# Fitting a helical minibinder to a bacterial RNA-binding protein

This site on a bacterial RNA-binding protein posed a mixed chemical problem. Its helices exposed hydrophobic side chains beside polar groups and a neighboring strand, so a binder had to cover oily surface while replacing the hydrogen bonds those groups made with water. All structures and shifts in binding described here were computed, and none was measured.

Target sequence: MSSAKPLNQLIHQFLESIGIGGKIEENLAMVYWDSVVGKEISQHTNPFKIAEGILYVKVNDPVWRNELQFFKNEIIEKLNTKMGKHLVKDVKFY

Starting binder: SKELLKIAKKLKKMVKKEMKKLKKELKENEEDEEKAEEIKAMIRQLRNYLTFLQNIEPILEKNQ

Computed backbone of the complex, before any changes:
């Protein structure tokens, strides 16, 4: 699967080149989501919005929607570690 | 910035095009469970890139 690899590089180069303001920076949570939560959670979730530190995530499985509530603080901590700043305050699952 | 906005819009088009290509590839490989999961993971990552680009585009527009 080499066809997506140059695009990943272009996106990361773009991320390096943009000025980091709070609103743009918090949206990096979308970029890091899959790596933070892992494969199993990724295949059931879709992070679609972040505003004022609240990350909004659609969940396609009612069992996972209930279970993810218990992982919320861990996910927040891992996202903020990836970003190097405390930008995510809460995650809401829908 | 005008240049960042232009780059973001171009990247958005490229991401959409690549997602379309991968969705076709997924159909061609749906019998191979391991391969299909790899393709699905790539599609999800691209979707997350697209969401990022879509969310920041209005922010970049305001800064012109």
């Amino acid at each position: 699967m080499s066809s997506a690899k140059p695009l990943n590089q272009l996106i990361h180069q773009f991320l390096e080149s943009i000025g980091i303001g709070g609103k743009i920076e918090e949206n990096l949570a979308m970029v890091y989501w899959d790596s933070v939560v892992g494969k199993e959670i990724s295949q059931h979730t879709n992070p679609f919005k972040i505003a004022e530190g609240i990350l909004y995530v659609k969940v396609n499985d009612p069992v996972w929607r209930n279970e993810l509530q218990f992982f919320k603080n861990e996910i927040i901590e891992k996202l903020n570690t990836k970003m190097g700043k405390h930008l995510v305050k809460d995650v809401k699952f829908y | 910035s005008k240049e960042l906005l232009k780059i973001a819009k171009k990247l958005k088009k490229m991401v959409k095009k690549e997602m379309k290509k991968l969705k076709k590839e997924l159909k061609e490989n749906e019998e191979d469970e391991e391969k299909a999961e790899e393709i699905k993971a790539m599609i999800r990552q691209l979707r997350n890139y697209l969401t990022f680009l879509q969310n920041i585009e209005p922010i970049l527009e305001k800064n012109q």

Each mutant was compared with the parent sequence, meaning the best design up to that point.

## Beside the target's N-terminus

K35I replaced a lysine in binder helix 2 that rested against target Met1. The predicted binding outlook was neutral, and the parent sequence stayed. Ile35 made no lasting contact, suggesting that the lysine's contact had mattered little.

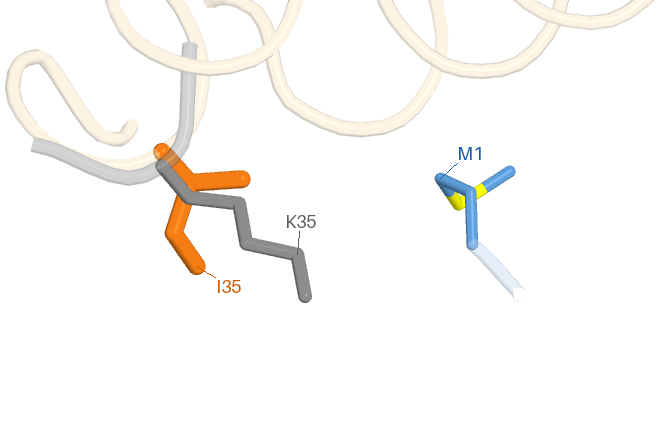
K35I is shown near target Met1, with the old side chain gray, the new one orange and the target blue. Dashes in these pictures mark polar contacts in a single prediction; a bond that most other predictions lack is treated as absent in the text.

E25I changed a helix 1 glutamate that also touched target Met1. With the parent sequence as the baseline, it raised predicted affinity and was carried forward. Ile25 had no steady partner on the target, so the contacts did not explain the gain.

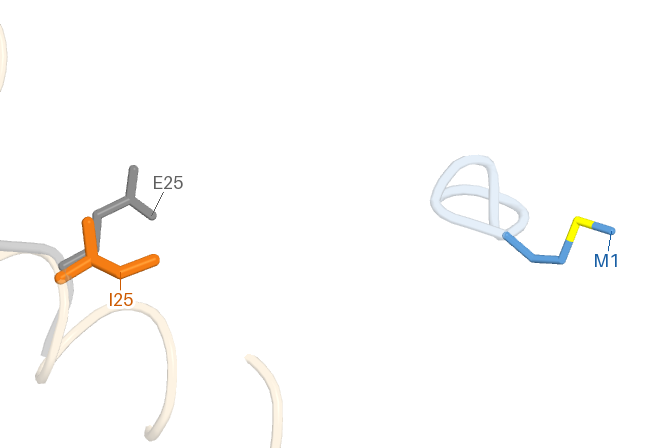
E25I is shown near target Met1.

## The helical face and adjoining strand

L11K/Y49W/F52L altered both binder helices. Leu11 had touched target Leu10, Ile11 and Phe14; Tyr49 had met target Ile11 and Val31 and hydrogen-bonded to His12; Phe52 had sat among target Leu15, Asn27, Leu28 and Val31. As a result of these changes, much predicted affinity was lost. The mutant could not be placed reliably. Burying a lysine may have been costly, but no single change could be blamed.

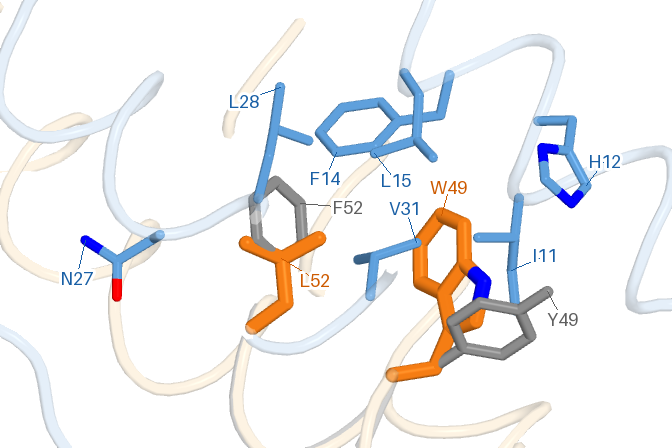
Y49W/F52L is overlaid on the parent pose, near target Ile11, His12, Leu15 and Val31.

R47S shortened a helix 2 arginine that lay against target Asn46 and hydrogen-bonded to it and to the Thr45 backbone. The computed outlook was strongly negative. Ser47 held no steady contact, and binder Tyr49 lost its bond to target His12. Serine was probably too short to reach the strand.

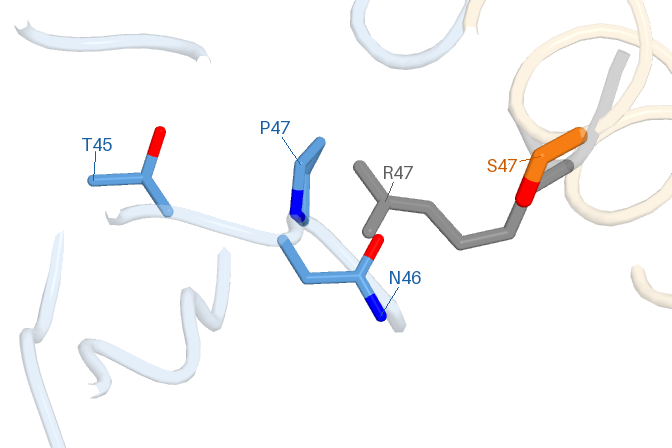
R47S is shown with target Thr45, Asn46 and Pro47.

L4K/L53F replaced helix 1 Leu4, which touched target Phe14, Ser17 and Ile18, and helix 2 Leu53, which touched target Phe14. Relative to the parent sequence, modelled affinity rose, and both changes were kept. Lys4 hydrogen-bonded to the target's Ser17 backbone and still met Ile18, while Phe53 reached target Ile11 as well as Phe14. The new bond, the broader aromatic packing or both could have helped.

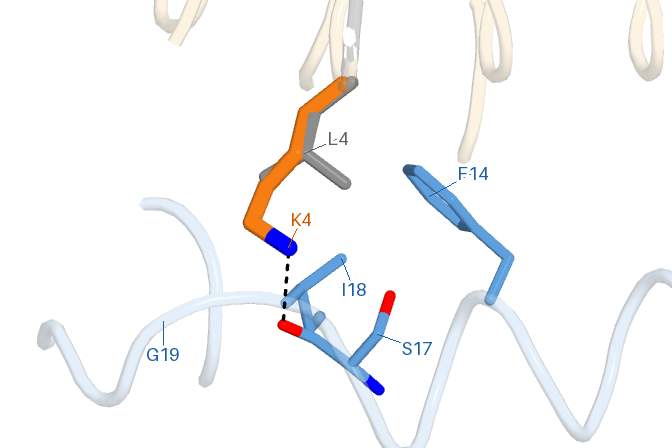
L4K is shown with target Phe14, Ser17 and Ile18.

R47Q/I56L changed the arginine bonded to target Thr45 and Asn46, along with a helix 2 isoleucine touching target Phe14, Ile24 and Asn27. The result was a large predicted loss of affinity, with no dependable binding geometry. Shorter reach at position 47 would fit the serine result, although leucine's different branching may also have hurt.

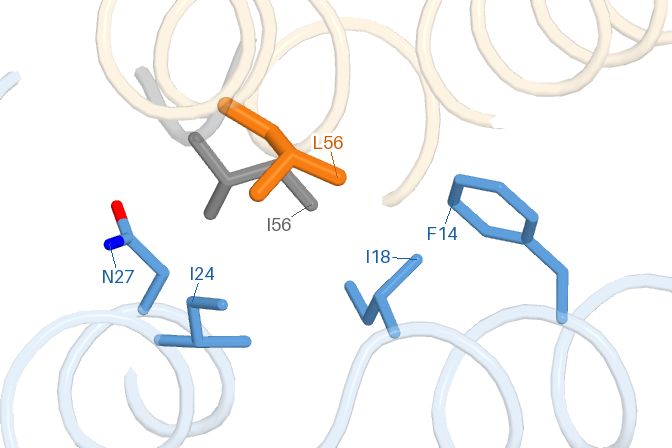
I56L is shown with target Phe14, Ile24 and Asn27.

M14I exchanged a helix 1 methionine lying against target Leu7. The expected effect on binding was neutral, and methionine stayed. Ile14 kept that contact, though binder Leu11 lost touch with target Ile11. Either hydrophobic side chain seemed adequate here.

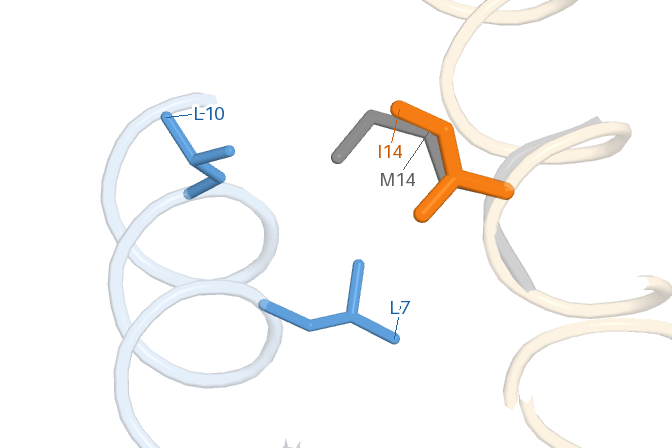
M14I is shown with target Leu7 and Leu10.

## Around the target's Phe14 and Leu28

N48W/F52S changed two helix 2 residues. Asn48 had hydrogen-bonded to target Asp34 and touched Pro47, while Phe52 had occupied the target patch around Leu28. Against the parent sequence, predicted affinity fell sharply, and no convincing complex emerged. Tryptophan may have crowded a polar spot, or serine left hydrophobic surface uncovered.

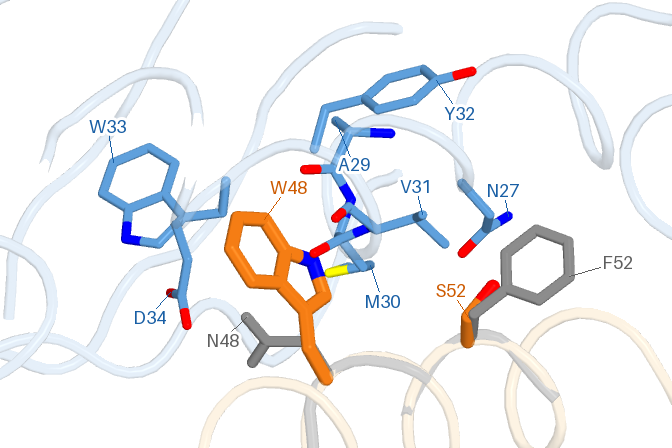
N48W/F52S is overlaid on the parent pose, near target Asn27, Val31 and Asp34.

K4A/F52N/F53L replaced the lysine bonded to target Ser17 and two rings, one by target Leu28 and the other on Ile11 and Phe14. Together, these changes cost much of the computed affinity, and the binder's placement became uncertain. Reduced aromatic packing was a plausible cause, though the effects were not separated.

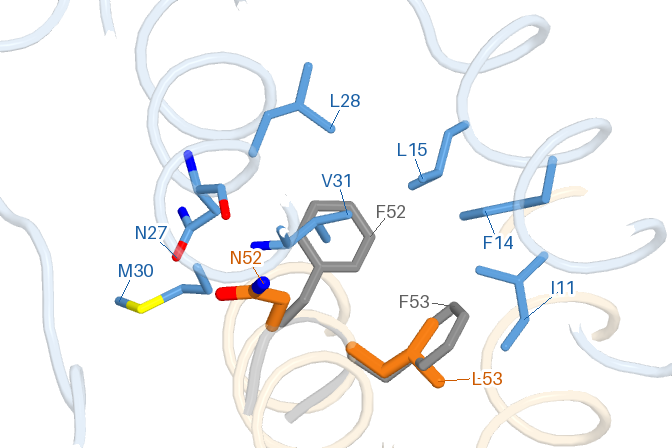
F52N/F53L is overlaid on the parent pose, near target Ile11, Phe14, Leu15 and Leu28.

F52D changed only the ring contacting target Leu15, Asn27, Leu28 and Val31. Its predicted outlook was strongly negative, and no reliable pose was found. A short, charged side chain probably suited this largely oily patch poorly. Every mutant lacking Phe52 had fared badly, consistent with a need for its bulk, but only this one isolated the position.

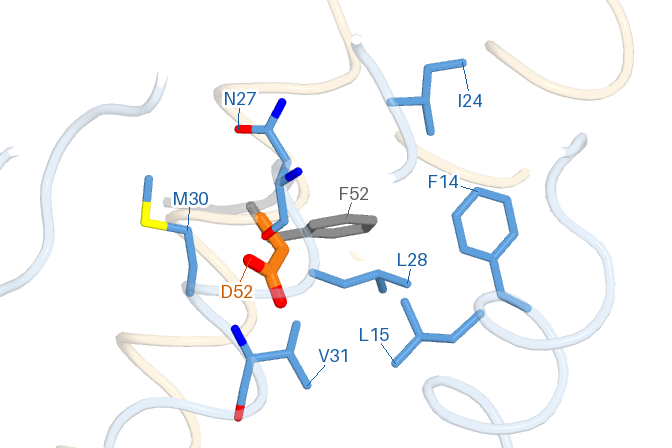
F52D is overlaid on the parent pose, among target Leu15, Asn27, Leu28 and Val31.

K4M replaced the lysine that bonded to the target's Ser17 backbone and touched Ile18. Modelled affinity remained at the level of the parent sequence, which kept its lysine. Met4 lay against target Phe14, Ser17 and Ile18, so added packing may have offset the missing hydrogen bond.

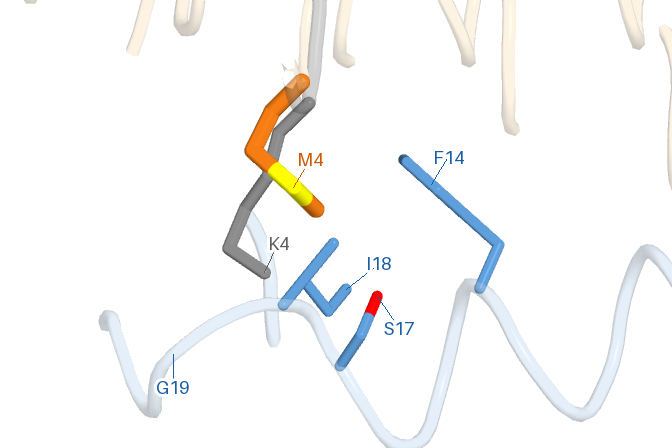
K4M is shown with target Phe14, Ser17 and Ile18.

## Around the target's Met30 and Asp34

N55I removed a helix 2 amide that hydrogen-bonded to target Asn27. As a result, predicted affinity dropped steeply. Ile55 touched target Met30 instead, apparently a poor substitute for the polar pairing.

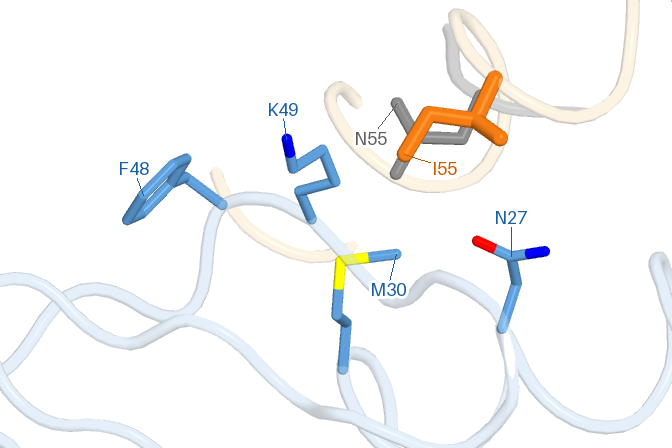
N55I is shown with target Asn27, Met30 and Phe48.

K4G/Q45Y replaced two residues bonded to the target backbone, Lys4 at target Ser17 and helix 2 Gln45 at target Val31. The computed binding outlook was much poorer. Gly4 only grazed target Phe14, and Tyr45 hydrogen-bonded to target Asn8. Binder Leu11, Glu18 and Ile56 lost contact with target Leu10, Leu7 and Phe14, respectively. Glycine's flexibility or tyrosine's bulk may have disturbed the wider fit.

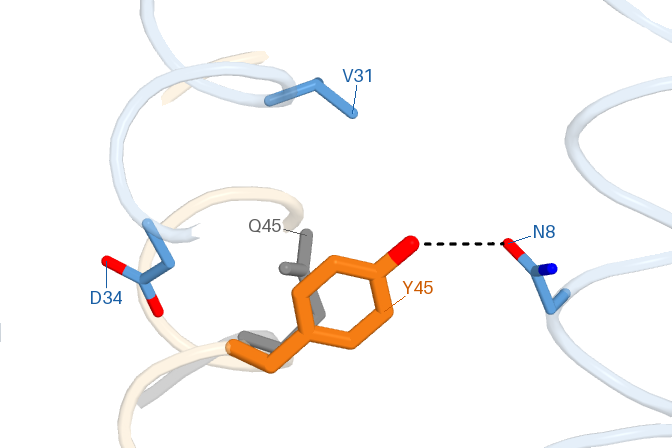
Q45Y is shown with target Asn8, Val31 and Asp34.

E37L/Q45F/N55A made three helix 2 positions nonpolar. Glu37 had touched target Lys39 and bonded to Gln43, while binder Gln45 and Asn55 had bonded to the target's Val31 backbone and Asn27. Compared with the parent sequence, expected affinity was far lower, and the complex could not be modelled with confidence. The loss of several hydrogen-bonding groups was a likely reason.

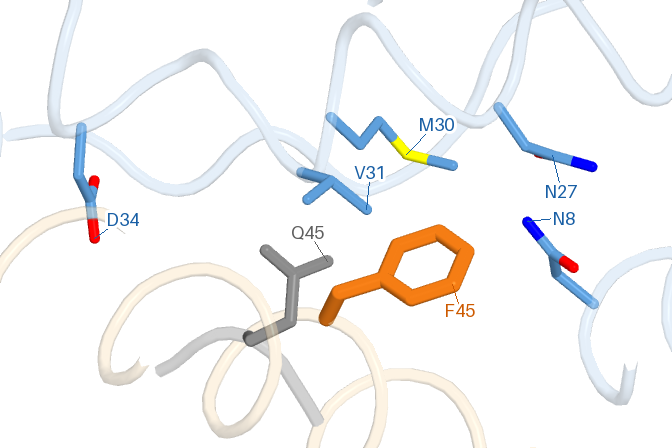
Q45F is shown with target Asn8, Met30, Val31 and Asp34.

N48D placed an acid where the binder's asparagine had bonded to target Asp34 and touched Pro47. This brought a large predicted loss of affinity and left no trustworthy pose. Although similar in size, aspartate lacks the amide's hydrogen-bond donor and probably repelled target Asp34.

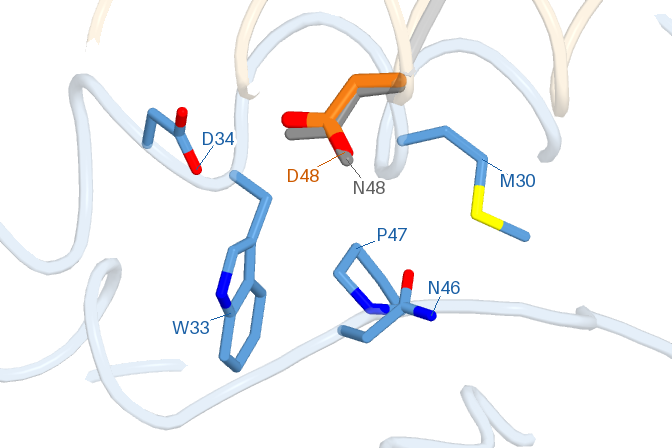
N48D is overlaid on the parent pose, near target Trp33, Asp34 and Pro47.

I7E/M19R/T51V spanned both binder helices. Ile7 had touched target Phe14, Met19 had lacked a steady partner, and Thr51 had met target Met30 and Phe48. The predicted outlook was positive, and all three changes were kept. Glu7 and Val51 retained their predecessors' partners, and Arg19 found none. Binder Asn55 gained a hydrogen bond to the target's Phe48 backbone, while binder Glu37 and Asn48 lost packing against target Lys39 and Pro47. Valine may have suited its nonpolar neighbors better than threonine, but its contribution was not isolated.

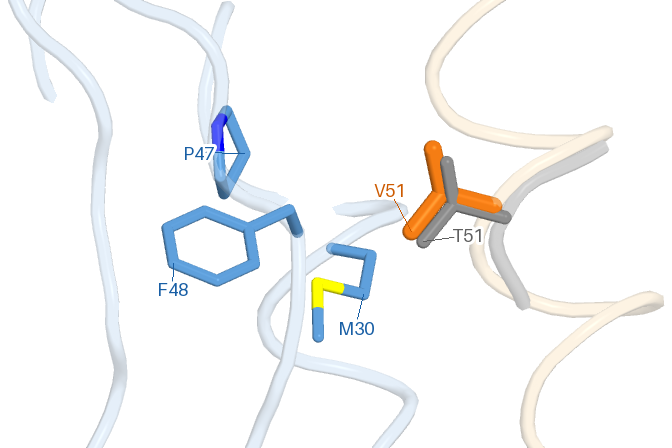
T51V is shown with target Met30, Pro47 and Phe48.

## The whole interface

The best design combined L4K/I7E/M19R/E25I/T51V/L53F. It was predicted to bind far better than the starting binder, with a confidently modelled interface.

Final binder: SKEKLKEAKKLKKMVKKERKKLKKILKENEEDEEKAEEIKAMIRQLRNYLVFFQNIEPILEKNQ

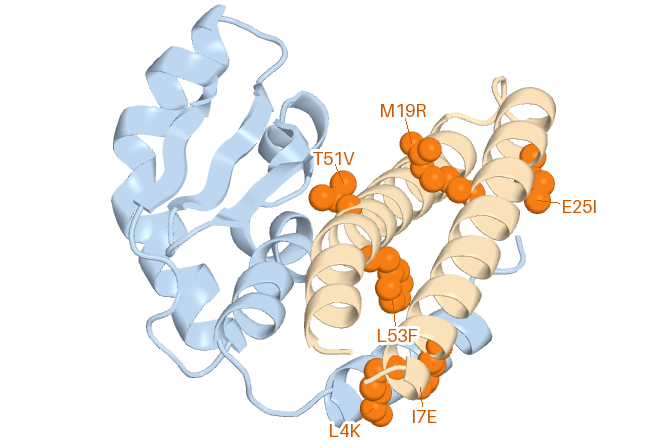
The final complex is shown with the target pale blue, the binder pale orange and the changed side chains as orange spheres.

The predictions favored a hydrophobic center, with binder Phe52 against target Leu15, Leu28 and Val31. In the best design, binder Leu11, Tyr49, Phe53 and Ile56 covered the surface around target Ile11 and Phe14, and binder Val51 met target Met30 and Phe48, although these positions were changed only in combination.

Around that center, the predictions favored specific hydrogen-bonding side chains: a long Arg47 reaching target Asn46, a neutral Asn48 facing target Asp34, and Asn55 pairing with target Asn27. Support for binder Gln45 and Glu37 came only from combined changes. Elsewhere the binder had more freedom, with lysine or methionine at position 4, methionine or isoleucine at 14, and lysine or isoleucine at 35. Isoleucine was preferred to glutamate at 25.

The changes to avoid, by these predictions, were replacing the Phe52 ring with a small or charged group, shortening Arg47, placing an acid opposite target Asp34, and trading the amide of binder Asn55 for a hydrophobic contact.